User: Which surface of the target, a winged helix-turn-helix domain-containing protein from Muribaculum intestinale, does this nanobody cover?

Target: MVPIFTKFFYPVLKFLESGTVQNLKSAVLYVSDYFNLSDEDCQEKIKSGRATKVYDRVQWTMTYLKAAGLIISPKRGRYVITSKGKEVLNSDVTELNQKDLCKVSPEFEDFFHGKN

Starting nanobody: EVQLLESGGGLVQPGGSLRLSCAASGRTSDILEIGWFRQAPGKGREFVATIIVGFDMTYYGDSVKGRFTISRDNSKNTAYLQMNSLRAEDTAVYYCAAQTGHGGPTSKESYYDYWGQGTQVTVSS

Reply: It covers helix residues including the target's F5, W60, Y64, Q98, K99, F112 and H113, plus loop residues such as K47 and N97. Numbering is sequential along each chain, not an antibody scheme. All structures and outcomes here are computed, not measured.

User: The binder's G101, in CDR3, grazes target F5 and R57. Is G101R favourable?

Reply: No, it is predicted to be strongly unfavourable. No reliable binding pose emerges, perhaps because a long, positive side chain crowds the site and repels target R57.

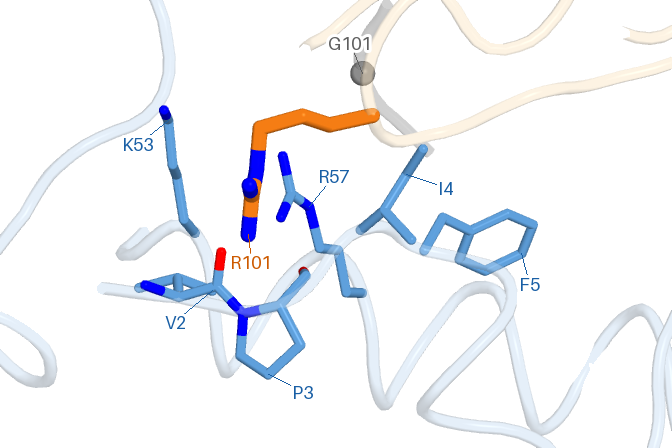
G101R overlaid on the earlier pose near target F5, K53 and R57, with the old side chain gray, the new one orange and target residues blue. Throughout, dashed lines are the polar contacts of just the one model drawn; the text follows the consensus of the predictions, so the two can differ.

User: The binder's Y111, in CDR3, rests against target W60. How would binding shift with Y111V?

Reply: It would likely weaken sharply. The complex becomes uncertain; valine may be too short to replace the aromatic contact.

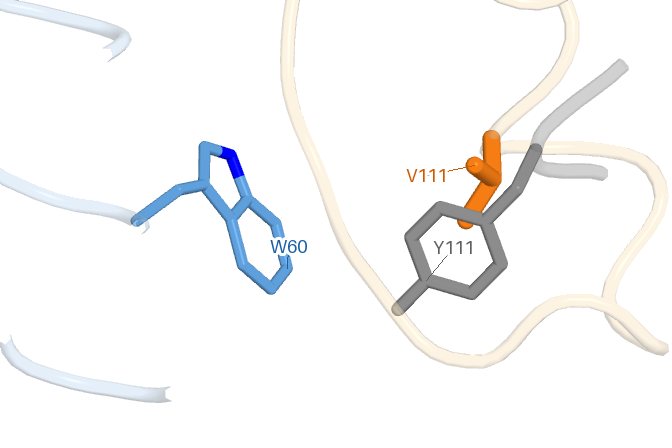
Y111V with target W60.

User: Say whether G103P raises binding. This CDR3 glycine brushes target F5 and Y64.

Reply: It doesn't; predicted binding falls steeply. The nanobody finds no dependable placement, possibly because proline restricts a backbone that needs glycine's freedom.

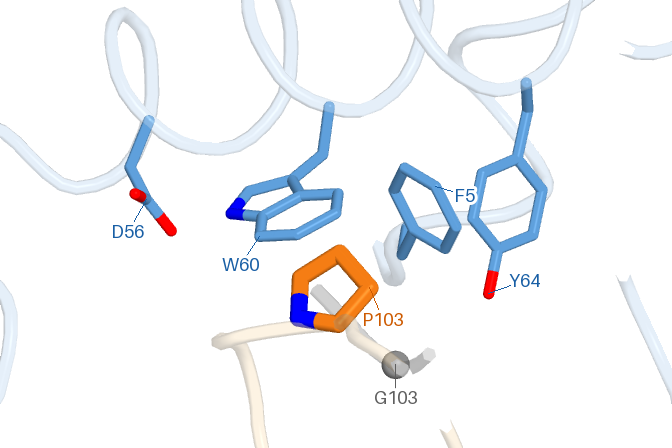
G103P with target F5, D56, W60 and Y64.

User: Is G101K, at the glycine skimming target F5 and R57, bad news?

Reply: Yes, modelled binding suffers badly, with no settled pose. Lysine shares arginine's length and charge, so either property could be responsible.

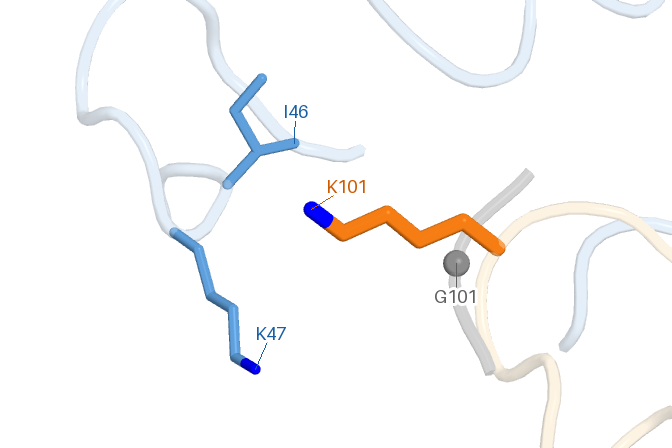
G101K overlaid on the earlier pose, with target I46 and K47.

User: Is the binder improved by G101K+G104S+Y114F? In CDR3, G101 grazes target F5 and R57, G104's backbone hydrogen-bonds to target Y64, and Y114 lies against target K47.

Reply: It appears not; predicted binding worsens greatly and the pose is unreliable. G101K does that alone, so the other substitutions cannot be judged.

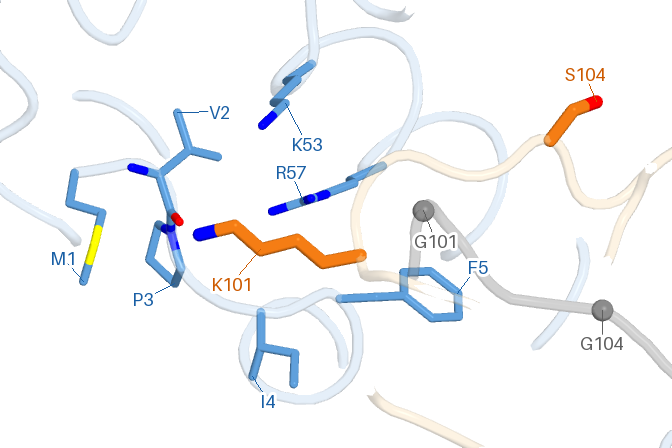
G101K+G104S overlaid on the earlier pose near target F5, K53 and R57.

User: Is F55Q+M57L+H102V favourable? In CDR2, F55 touches target N97 and Q98, and M57 touches target K99, C102 and F112. In CDR3, H102 meets target F5, D56 and W60, hydrogen-bonding to the tryptophan.

Reply: Yes, it is predicted to be strongly favourable and becomes the running best. Q55 keeps the contact with target N97 and hydrogen-bonds to Q98 and the backbone of Q98 and K99. L57 lies against target Q98, K99 and F112, and V102 against target F5, R57 and W60. The binder's G103 and T106 gain hydrogen bonds to target Y64 and H113, respectively. Glutamine plausibly suits the polar patch, and the aliphatic residues the aromatic surfaces, but this trial cannot apportion credit.

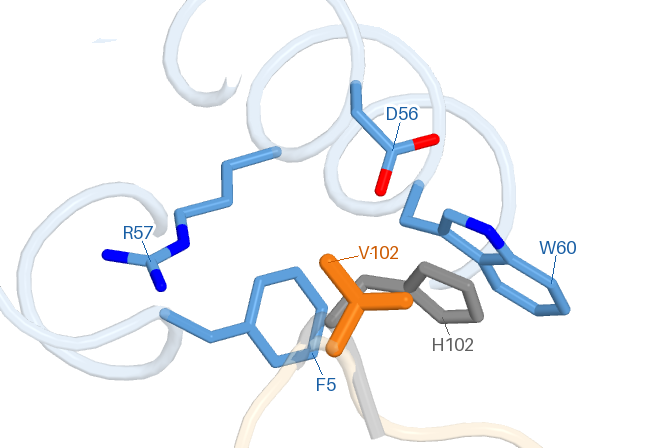
H102V with target F5, D56, R57 and W60.

User: How would binding shift with Y59W+T106S+Y111R? Y59 in CDR2 touches target F112 and H113, T106 in CDR3 hydrogen-bonds to their backbone and nestles against F112, and Y111 meets target W60.

Reply: It would likely weaken greatly. W59 touches only target H113, S106 keeps only a backbone hydrogen bond with target F112, and R111 has no lasting partner. The binder's P105 gains target G114, but L57 loses K99 and G103 loses Y64. Thinner coverage of the target's aromatics may explain the drop.

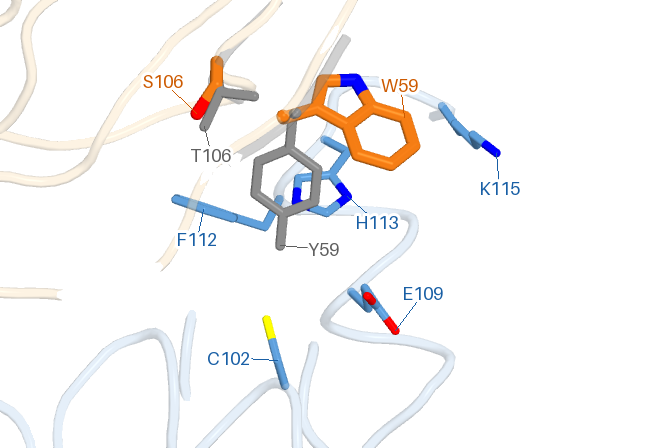
T106S+Y59W with target F112, H113 and K115.

User: Say whether D56G raises binding. The binder's D56, in CDR2, only brushes target K99.

Reply: It doesn't; predicted binding drops heavily, leaving no trustworthy pose. The aspartate may offer charge attraction or help shape its loop.

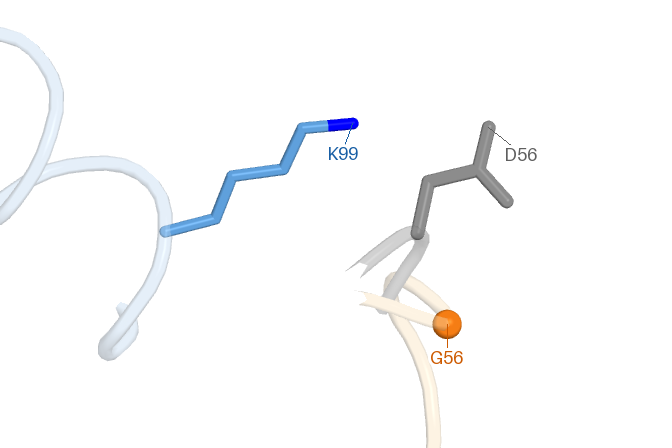
D56G overlaid on the earlier pose near target K99.

User: Is Y111E, replacing the ring against target W60, bad news?

Reply: Yes, computed binding suffers severely and the placement is uncertain. Like valine, glutamate lacks a ring, suggesting that the aromatic side chain matters in this design.

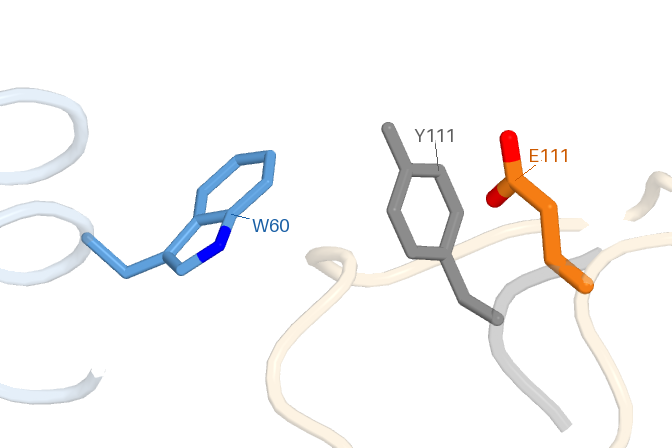
Y111E with target W60.

User: Is the binder improved by E33G? E33, in CDR1, grazes target F112.

Reply: It appears so; predicted binding improves, making this the running best. G33 makes no steady contact, and the hydrogen bonds gained earlier by the binder's G103 and T106 disappear. The contacts don't explain the gain, though removing a charge beside a hydrophobic ring might help.

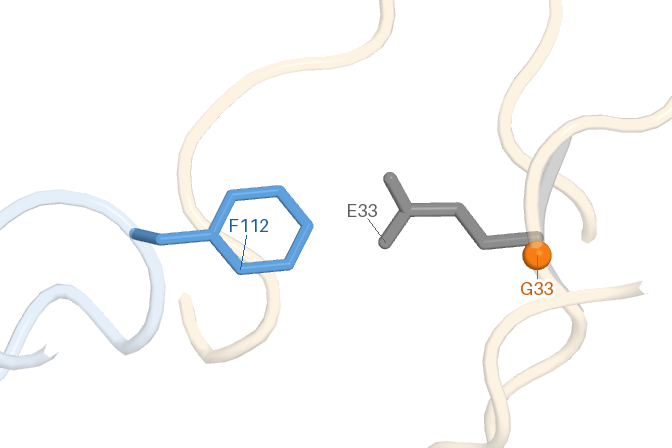
E33G with target F112.

User: Is Q55F favourable? Q55 touches target N97, Q98 and K99, hydrogen-bonding to the latter two.

Reply: No, it is predicted to be very unfavourable, with no convincing pose. Phenylalanine is accommodated in the starting design, but the running best seems to depend on glutamine's hydrogen bonds.

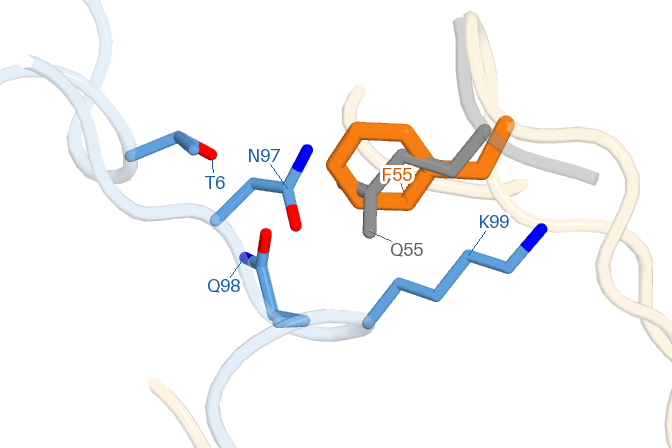
Q55F overlaid on the earlier pose near target N97, Q98 and K99.

User: The binder's Y114 now hydrogen-bonds to target K47. How would binding shift with Y114S?

Reply: It would probably not shift, so the running best stays. S114 has no steady partner, while the binder's P105, T106 and Y111 pick up target F111, H113 and W60, respectively. Either these compensate or the lysine contact contributes little.

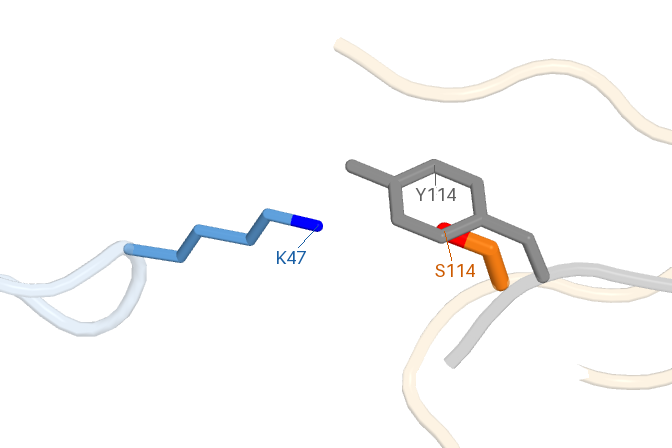
Y114S with target K47.

User: Say whether S107D raises binding. S107, in CDR3, sits against target H113 and hydrogen-bonds to its backbone.

Reply: It doesn't; predicted binding falls sharply. D107 loses those bonds and touches target G114, which the binder's K108 lets go, although Y111 regains target W60. Unlike serine's hydroxyl, a charged aspartate cannot donate a hydrogen bond to a backbone carbonyl, which may be the reason.

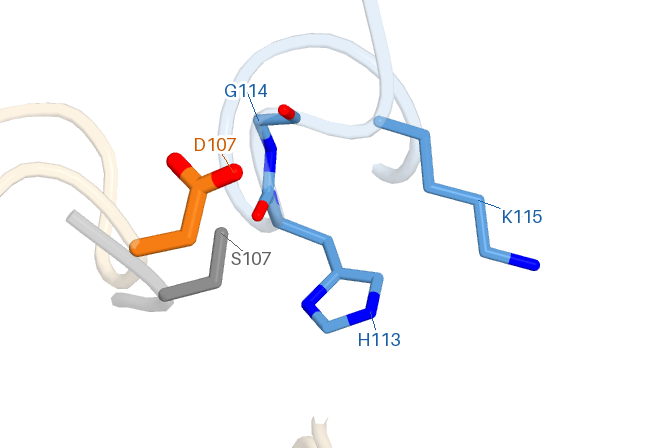
S107D with target H113, G114 and K115.

User: Is G104R+T106H+Y114H bad news? The binder's G104 hydrogen-bonds to target Y64, T106 to target F112 and Y114 to target K47.

Reply: Yes, modelled binding suffers greatly, without a credible pose. Added bulk at 104 or 106 could crowd CDR3, but no substitution is isolated.

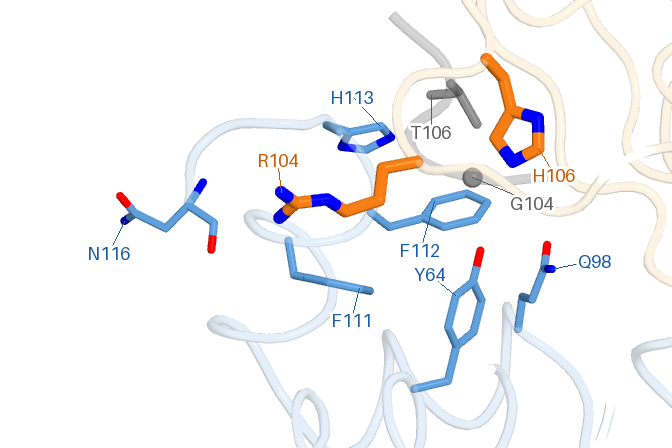
T106H+G104R with target Y64, F111, F112 and H113.

User: Is the binder improved by D56Y, at the aspartate skimming target K99?

Reply: It appears not; predicted binding worsens greatly and the pose is unresolved. Glycine and tyrosine both fare badly, pointing to aspartate's charge or loop-shaping role rather than size alone.

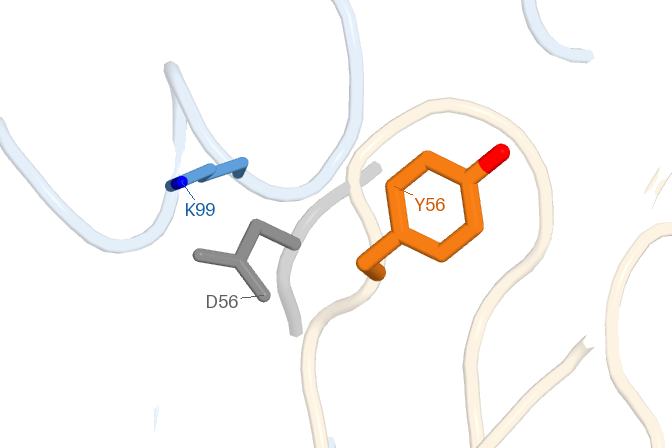
D56Y overlaid on the earlier pose near target K99.

User: I52, in CDR2, rests against target F112. Is I52Y favourable?

Reply: Yes, it is predicted to be favourable and becomes the running best. Y52 keeps target F112 and also reaches Q98, while the binder's Y59 trades target F112 for K115. The larger ring probably bridges two target helices better.

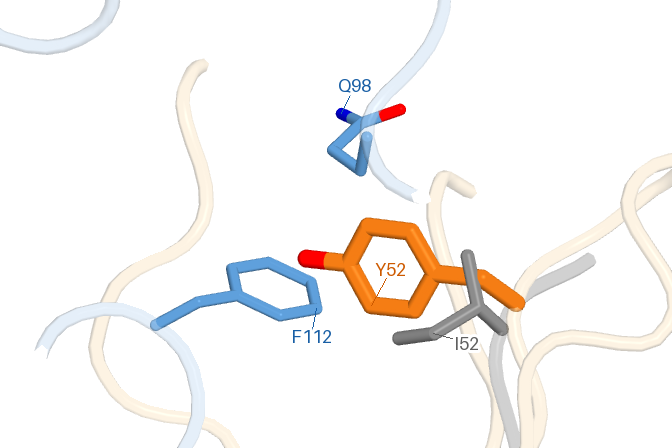
I52Y with target Q98 and F112.

User: Which design is best overall?

Reply: The one carrying E33G+I52Y+F55Q+M57L+H102V, which has a confidently modelled interface and is predicted to bind far better than the start.

Final nanobody: EVQLLESGGGLVQPGGSLRLSCAASGRTSDILGIGWFRQAPGKGREFVATIYVGQDLTYYGDSVKGRFTISRDNSKNTAYLQMNSLRAEDTAVYYCAAQTGVGGPTSKESYYDYWGQGTQVTVSS

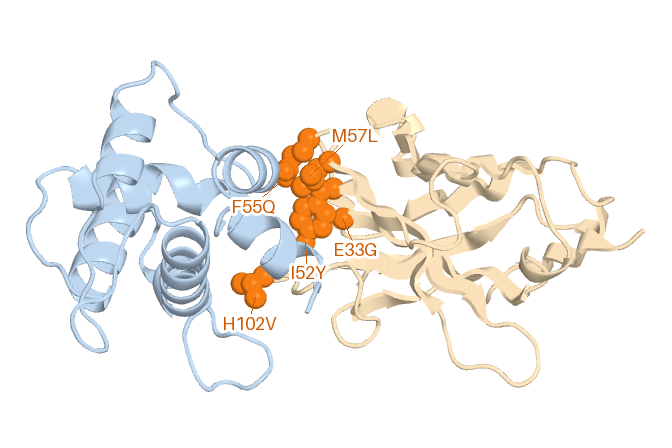
The final complex, with the target pale blue, the binder pale orange and side chains that differ from the start as orange spheres.

User: What does this target want from a binder?

Reply: In CDR2, the predictions favour glutamine at 55 to hydrogen-bond with target Q98 and K99, tyrosine at 52 to span target Q98 and F112, and aspartate at 56. In CDR3, they favour small hydroxyl-bearing residues, T106 and S107, along target F112 and H113. The binder's L57 against target F112 and V102 against target F5 and W60 supply hydrophobic contact, though their benefit is seen only together with Q55. Glycine is preferred to glutamate at binder position 33, and tyrosine is the safest choice at 111, although its contact with target W60 comes and goes.

Among binder positions, the predictions argue against long positive side chains at 101, proline at 103, aspartate at 107, valine or glutamate at 111, and glycine or tyrosine at 56. Even a position that scarcely meets the target can be intolerant of change.